# A nanobody interface with a STAS/SEC14 domain-containing protein

The starting design was a nanobody (VHH) that sat against a helix of its target, a STAS/SEC14 domain-containing protein from Archangiaceae.

Target sequence: MLPDSSITFDDSHWPLRIVRFVGTPSSRQHEHYLETITTSLRRRERYVSVTDLTRVGLPTPEQRQRQVLWLQEHEGLIREVVLGMALVITSPDMRLSVSTVMHFKPLPVPYFVTAQEREAMGWAGARLEEQGLGLCPHEPKAGSGPRVASTSPR

Starting nanobody: QVQLVESGGGLVQAGGSLRLSCAASGFEFDDQLFAWYRQAPGKEREWVAAISSKGPKPRYADSVKGRFTISRDNAKNTVYLQMNSLKPEDTAVYYCNVVAGIFFWLFIFYWGQGTQVTVSA

The predicted pose of the binder on its target:
Amino acid sequence: MLPDSSITFDDSHWPLRIVRFVGTPSSRQHEHYLETITTSLRRRERYVSVTDLTRVGLPTPEQRQRQVLWLQEHEGLIREVVLGMALVITSPDMRLSVSTVMHFKPLPVPYFVTAQEREAMGWAGARLEEQGLGLCPHEPKAGSGPRVASTSPR
Amino acid sequence: QVQLVESGGGLVQAGGSLRLSCAASGFEFDDQLFAWYRQAPGKEREWVAAISSKGPKPRYADSVKGRFTISRDNAKNTVYLQMNSLKPEDTAVYYCNVVAGIFFWLFIFYWGQGTQVTVSA
Repeated sequence: MLPDSSITFDDSHWPLRIVRFVGTPSSRQHEHYLETITTSLRRRERYVSVTDLTRVGLPTPEQRQRQVLWLQEHEGLIREVVLGMALVITSPDMRLSVSTVMHFKPLPVPYFVTAQEREAMGWAGARLEEQGLGLCPHEPKAGSGPRVASTSPR
Repeated sequence: QVQLVESGGGLVQAGGSLRLSCAASGFEFDDQLFAWYRQAPGKEREWVAAISSKGPKPRYADSVKGRFTISRDNAKNTVYLQMNSLKPEDTAVYYCNVVAGIFFWLFIFYWGQGTQVTVSA
């Protein structure tokens, strides 16, 4: 059986959250994703996310509208709780298209875009250290990467 | 089928002007974001200017502020880049990018094939 779409969370290294997208999420998967994040926001559990978009599919118009409304509702909590977002994107065209979006609708939090998960992990770790939540060197994590990569797009 | 066609590139002397066009066809979105990027030989593609079909004023990279103007004609689905006071360092292939949507995983994007701009000293 071929893999279906998915959105998965790996919180095993909290306050580092890893989210992985494969394909275009179903409406149910998209709602579960939003509910999972909303729960963390309402508990004010501060974190940095690494989001793997290397295999993400195209969103539906309904998903875009739902996401916009959700962000408008939660922008204040996002600014308070989400300390940063690292995006892993291998397509150069997609990475630059993210930069185009950010010139007009920047994320309410610091962000970093890279083709390499290791760089995203390094950036996220540095972000946590800046906030006094640094990763313990002896704790398991998804891998070792460079400490700090390039900062936000210009 | 969605297409972006850049035009208006060419060879020009330093201090001169060029106007680039990016004609988009095959889609209609109410809230489109347009950008020009450029790639000089041996360098990474870099952002130059961006404009929304609605809302905020255009944005520019520091290196082109005051010299370049981005504009749009929504009826023609076309974006322009007026480049004045051109310098040899503006030499690059210029690419048009169109994004429909507002978030990196929840948007549709397109890129043109590029148009060459060469500025001689």

Numbering is sequential along each chain, not by an antibody scheme. All structures and changes in binding described here were predicted, and none was measured.

Framework residues Tyr37, Arg45, Trp47 and Trp111 lined the target helix from Asp93 to His103, while CDR1 and CDR2 gathered around the target's Phe104. The hydrophobic CDR3 lay along the same helix and reached target strand residues Phe21, Met85 and Leu87. Each design was made from, and compared with, the running best, initially this nanobody.

## The target helix from Ser97 to Phe104

The first design carried Asn97Asp + Ile108Leu in CDR3. Asn97 had hydrogen-bonded to target Ser97 and Thr100, while Ile108 had only grazed target Arg64. The pair was predicted to be damaging. Leu108 packed against Arg64, but Asp97 bonded to Ser97 alone, and binder Tyr37 lost its bonds to the helix backbone. Aspartate lacks the amide's hydrogen-bond donor, which may have disturbed this polar network.

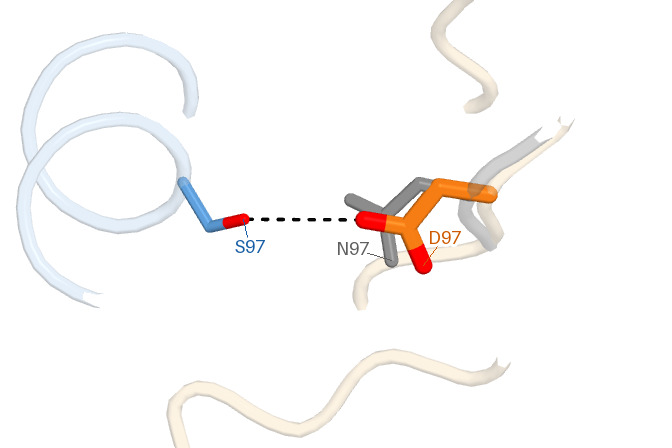
Asn97Asp near target Ser97, with the old binder laid onto the new pose; old side chains are gray, new ones orange and target residues blue. Each close-up shows one of several predicted models, with close polar atoms joined by dashes; the text counts only contacts that most of the models share.

Leu33Ser + Ala35His altered CDR1, where Leu33 had rested on target Val101 and Phe104, and Ala35 on target Thr100. This design was computed to be strongly unfavorable, and no reliable pose emerged. Serine may have removed useful hydrophobic surface, or histidine may have crowded the helix.

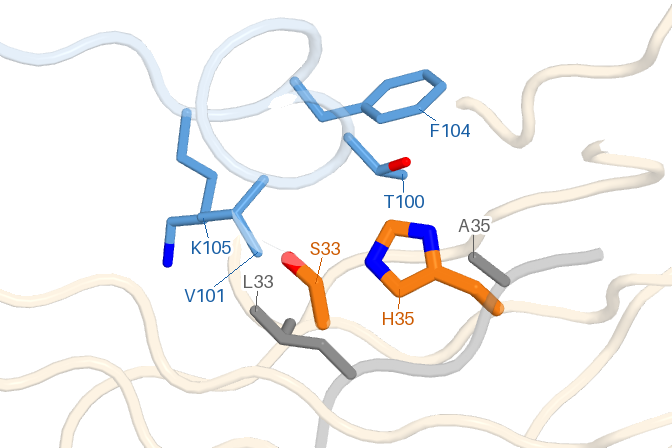
Leu33Ser + Ala35His with target Thr100, Val101, Phe104 and Lys105.

In CDR2, Arg59Gly removed a side chain that had hydrogen-bonded to the backbone of target His103 and lain against target Phe104. The replacement was expected to reduce affinity. The binder could not be placed with confidence, suggesting that arginine had helped to seat it at this end of the helix.

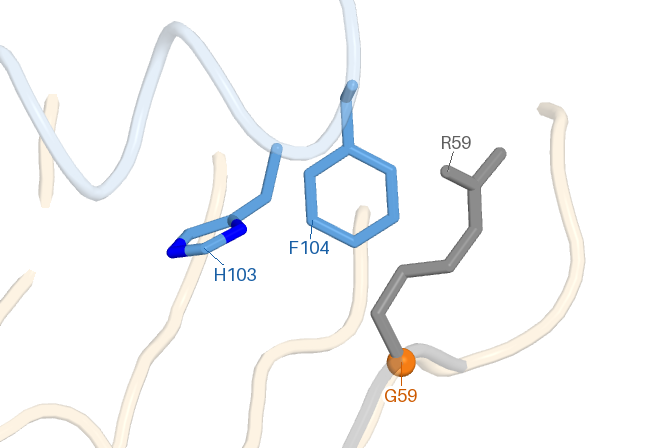
Arg59Gly, laid onto the earlier pose, beside target His103 and Phe104.

Pro56Leu changed another CDR2 residue touching target Phe104. It was predicted to be tolerated, with essentially no change in binding. Leucine met the same ring, so either nonpolar side chain apparently sufficed. The starting design remained the running best.

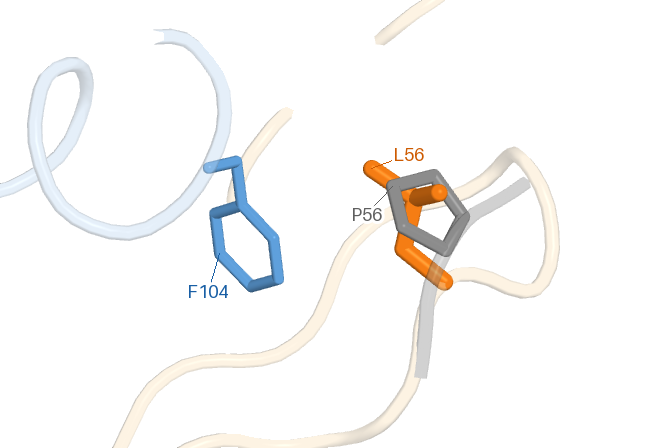
Pro56Leu beside target Phe104.

## The hydrophobic surface under CDR3

Binder Ile102, which had only brushed target Val101 and Lys105, was the site of Ile102Gly. This replacement was predicted to be advantageous and entered the running best. Glycine lay loosely near target Arg64 and Val68, and binder Trp105 left target Pro25 and His30. The contacts did not explain the gain, although glycine may have let the loop turn more easily.

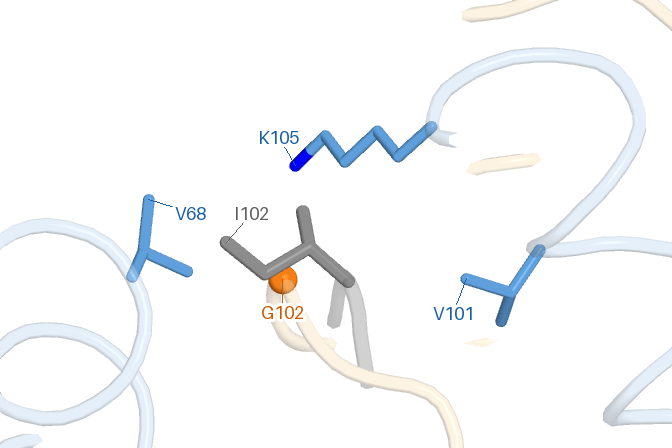
Ile102Gly with target Val68, Val101 and Lys105.

Gly102Leu + Phe104Gly restored bulk at that lightly contacting position and removed the binder ring that now lay on target Leu87, Val98, Met102 and Leu107. A large reduction in affinity was expected, and the model gave no dependable pose. Emptying a hydrophobic site was a plausible cause, though the loss of glycine at 102 could have contributed.

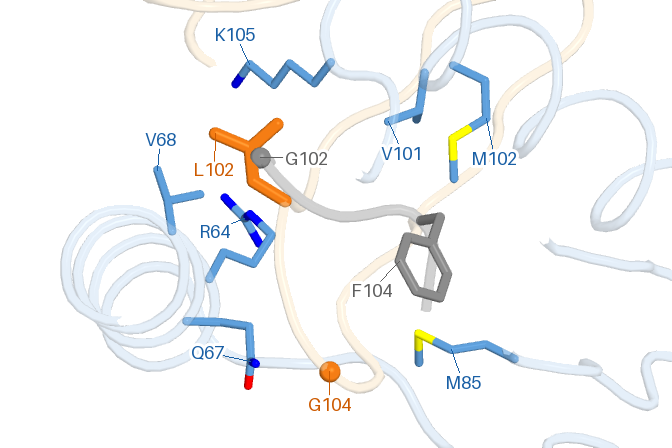
Gly102Leu + Phe104Gly, laid onto the earlier pose, among target Arg64, Val68, Met85 and Met102.

Near the base of CDR3, Phe109Leu replaced a ring that had covered target Asp93, Met94 and Ser97. On its own, it was computed to be highly unfavorable. The binder shifted, leaving Leu109 only marginally in contact with target Leu58, Pro59 and Arg64. Binder Asn97 lost its bond to target Ser97, and Ala35 left target Thr100. The broad ring therefore seemed to hold the binder in register along the helix.

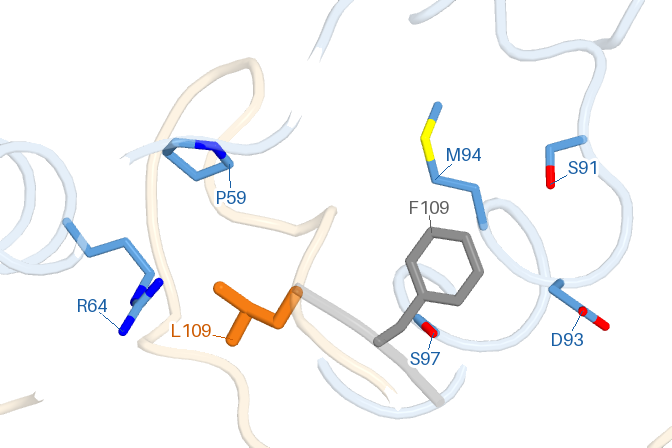
Phe109Leu with target Pro59, Arg64, Asp93, Met94 and Ser97.

Gly102Met + Phe109Thr changed the same ring together with the glycine near target Arg64 and Val68. The combination was predicted to be damaging. Met102 reached target Lys105, and Thr109 kept the ring's partners while hydrogen-bonding to target Ser97. However, the salt bridge from binder Arg45 to target Asp93 disappeared. A small polar residue may have supported this region less well, although methionine's share was unresolved.

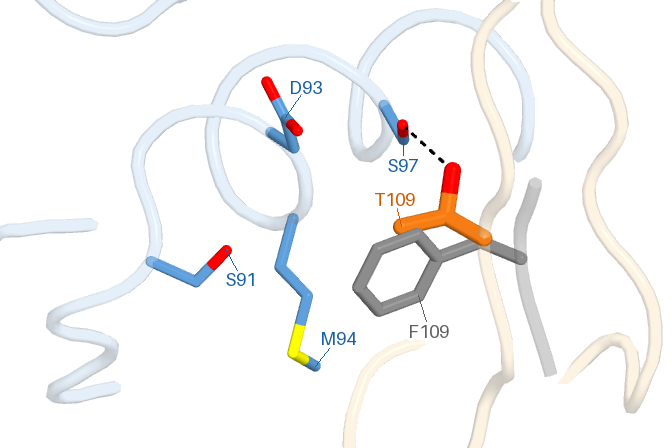
Phe109Thr beside target Ser91, Asp93, Met94 and Ser97.

Phe103Leu + Phe109Thr paired that threonine with a change to binder Phe103, which had contacted target Gln67, Leu71 and Leu107. Affinity was expected to fall. Of those partners, Leu103 retained only Leu71, while Thr109 bonded to target Ser97 but no longer touched Asp93. Thinner packing at either position could have been responsible.

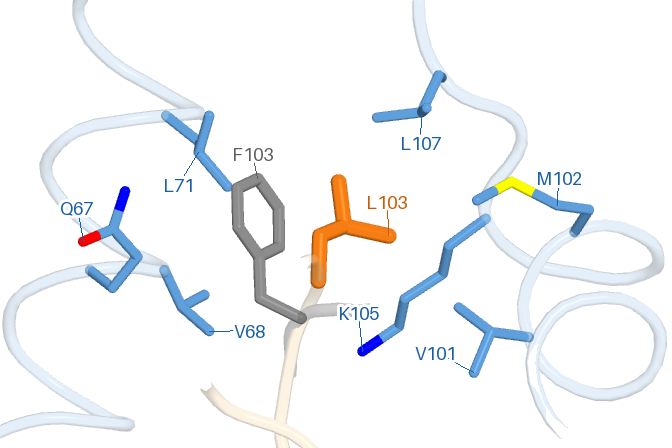
Phe103Leu with target Gln67, Val68, Leu71 and Leu107.

## The strand residues and the flanks of the helix

Leu33Tyr + Trp105Phe involved the CDR1 leucine on target Val101 and Phe104, and the CDR3 tryptophan on target Phe21, Tyr33 and Leu53. Together they were computed to be favorable, and both joined Gly102 in the running best. Binder Tyr33 extended its contacts to target Lys105, while Phe105 stayed on Phe21 and Leu53. Hydrogen bonds appeared from binder Trp47 to target His103 and from the binder's Ala100 backbone to target Arg64, although binder Asp31 lost a salt bridge to Lys105. Wider coverage by tyrosine or an easier fit for the smaller ring may have helped; neither was tested alone.

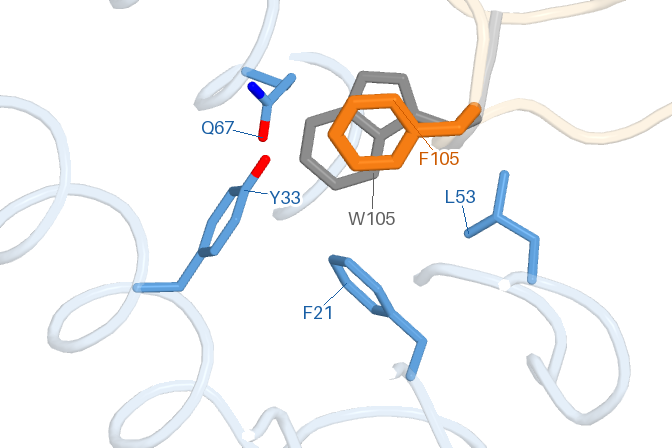
Trp105Phe with target Phe21, Tyr33, Leu53 and Gln67.

Arg59Tyr + Phe109Leu followed, with binder Arg59 now simply resting on target Phe104, and Phe109 still on target Asp93, Met94 and Ser97. The design was predicted to be severely damaging. Tyr59 kept the Phe104 contact, but the pose moved, Leu109 touched only Ser97, and binder Asn97 again lost its bond there. Since Phe109Leu alone had behaved similarly, it was the likelier cause.

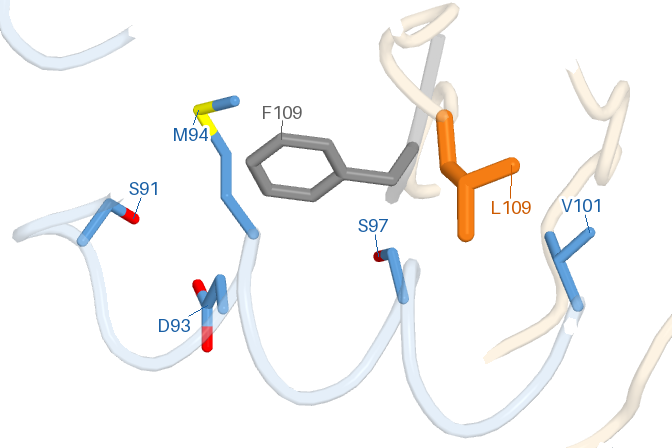
Phe109Leu with target Asp93, Met94, Ser97 and Val101.

In Lys57Tyr + Val99Thr, the CDR2 lysine had scarcely reached target Phe104, whereas the CDR3 valine had nestled against target Ser97, Thr100 and Val101. The computed effect was unfavorable. Tyr57 remained peripheral, Thr99 kept only Val101, and the newly gained bonds to target His103 and Arg64 were lost. Threonine resembles valine in shape, so its hydroxyl may have been ill suited to this close packing.

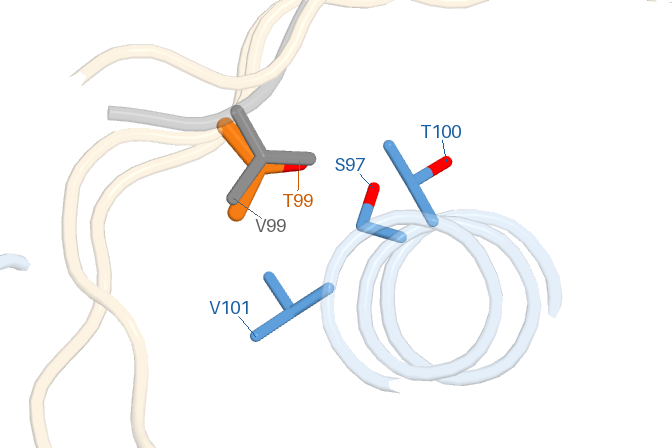
Val99Thr against target Ser97, Thr100 and Val101.

Val99Met + Leu106Thr changed that valine again, along with a CDR3 leucine lying on target His30, Pro59 and Gln67. The pair was expected to reduce affinity sharply. Met99 exchanged target Thr100 for Val98, and Thr106 left His30 while adding Gln63 and Arg64. Despite fresh packing elsewhere, the same bonds to target His103 and Arg64 disappeared. A longer residue against the helix, or a more polar one at 106, may have unsettled the loop.

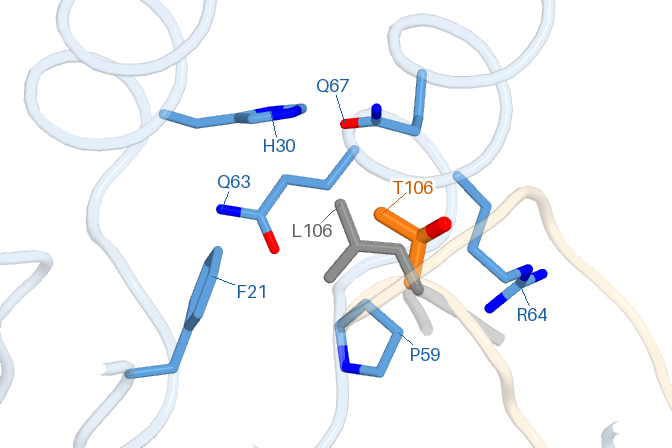
Leu106Thr with target His30, Pro59, Gln63, Arg64 and Gln67.

Val99Tyr + Phe104Leu enlarged the valine facing the helix and shrank the binder ring that contacted target Met85, Leu87, Met102 and Leu107. The prediction was strongly unfavorable, with no trustworthy pose. Tyrosine may have been too large for its site, or leucine too small for the other.

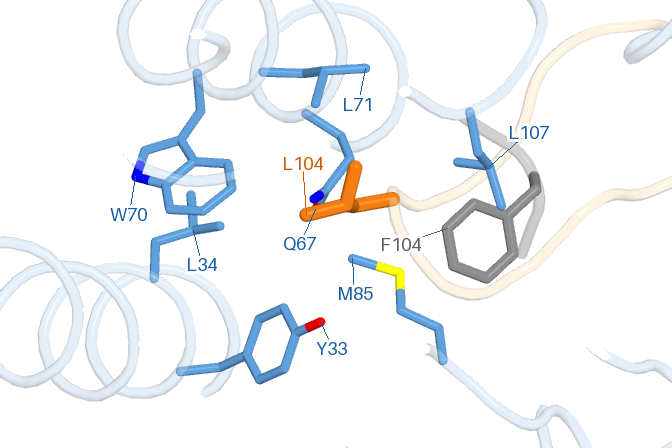
Phe104Leu, laid onto the earlier pose, near target Leu71, Met85 and Leu107.

Phe105Glu introduced a charge where the binder's ring had met target Phe21 and Leu53. It was predicted to be damaging. Glutamate hydrogen-bonded to target Tyr33 and touched Thr51 and Met85, but gave up the ring's partners. The new bond probably could not repay the cost of placing a carboxylate in largely nonpolar surroundings.

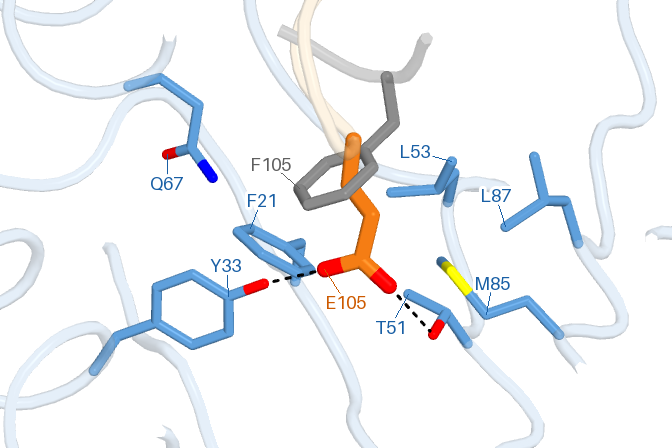
Phe105Glu among target Phe21, Tyr33, Thr51, Leu53 and Met85.

## Around target Arg64 and His103

Phe29Asp + Phe103Ile combined a CDR1 position that had no stable target contact with the CDR3 ring on target Gln67, Leu71 and Leu107. The design was expected to enhance affinity and became the running best. Asp29 formed a salt bridge with target Arg64, whose backbone partner in the binder switched from Ala100 to Gly101. Ile103 packed against target Val68, Leu71, Val101 and Lys105. Both the charge pairing and the fit of a branched side chain between helices were plausible contributors, but they were not separated.

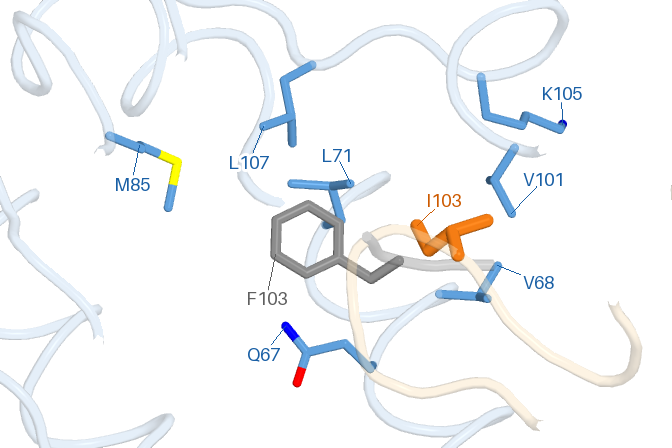
Phe103Ile with target Val68, Leu71, Val101 and Lys105.

Arg59Trp placed a large ring where the binder's arginine had leaned on target Phe104. This replacement was computed to be unfavorable. Trp59 touched both His103 and Phe104 of the target, yet binder Trp47 lost its bond to His103, and binder Tyr33 left target Val101. Taken with the glycine result, this suggested that the site suited a long, flexible side chain better than either an empty space or rigid bulk.

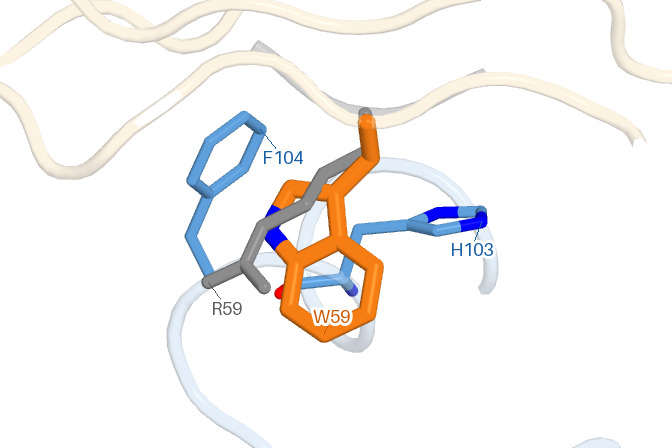
Arg59Trp beside target His103 and Phe104.

Ala100Pro + Phe109Leu altered a CDR3 alanine in slight contact with target Arg64 and the ring over target Asp93, Met94 and Ser97. It was predicted to be very damaging. Pro100 packed on Arg64, but Leu109 lost Met94, and the hydrogen bonds from binder Trp47 to His103, Asn97 to Ser97 and Gly101 to Arg64 broke. Proline may have constrained the loop, although the result matched the other designs containing Leu109.

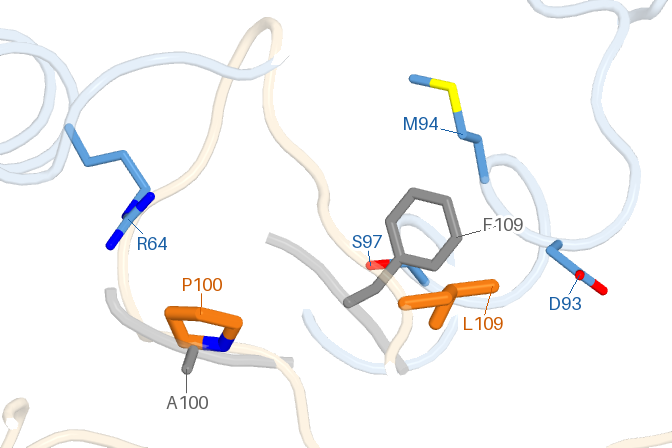
Ala100Pro + Phe109Leu with target Arg64, Asp93, Met94 and Ser97.

## What the target wants from a binder

The best design overall carried Phe29Asp + Leu33Tyr + Ile102Gly + Phe103Ile + Trp105Phe. It had a confidently modelled interface and was predicted to bind far better than the starting nanobody.

Final nanobody: QVQLVESGGGLVQAGGSLRLSCAASGFEDDDQYFAWYRQAPGKEREWVAAISSKGPKPRYADSVKGRFTISRDNAKNTVYLQMNSLKPEDTAVYYCNVVAGGIFFLFIFYWGQGTQVTVSA

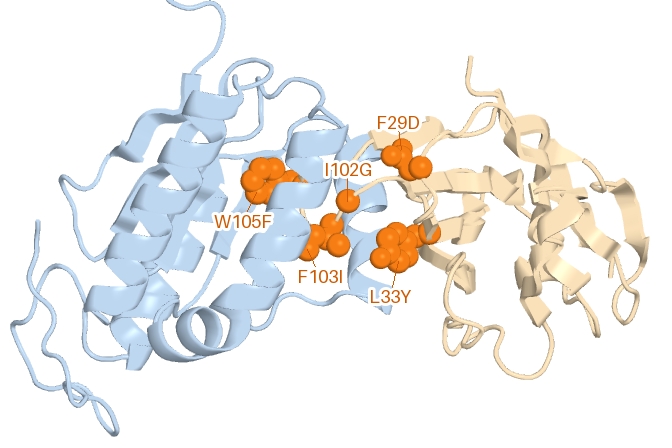
The final complex, with the target pale blue, the binder pale orange and side chains that differ from the start shown as orange spheres.

The predictions favored close coverage of the target helix from Asp93 to Phe104. The clearest preference was for binder Phe109 over Asp93, Met94 and Ser97. Beside it, the best design retained the amide of Asn97, a compact nonpolar Val99 and a small Ala35, with framework Tyr37, Arg45, Trp47 and Trp111 supplying hydrogen bonds and a salt bridge. Binder Tyr33 and Arg59 flanked target Phe104, while position 56 accepted proline or leucine.

In CDR3, the predictions favored glycine at 102, followed by hydrophobic residues: Ile103 on target Val68 and Leu71, Phe104 on Met85 and Leu87, Phe105 on Phe21 and Leu53, and Leu106 on Pro59. Target Arg64 offered a partner for an acidic residue at binder position 29. Apart from glycine at 102, the gains came in pairs, so their individual values remained uncertain.

The changes to avoid, on the evidence of single replacements, were leucine at binder position 109, glutamate at 105, and glycine or tryptophan at 59. Paired replacements also argued against shrinking binder Phe104 and against adding bulk or polarity at 99. A new local contact was seldom computed to be favorable when it came at the expense of the established bonds along the helix.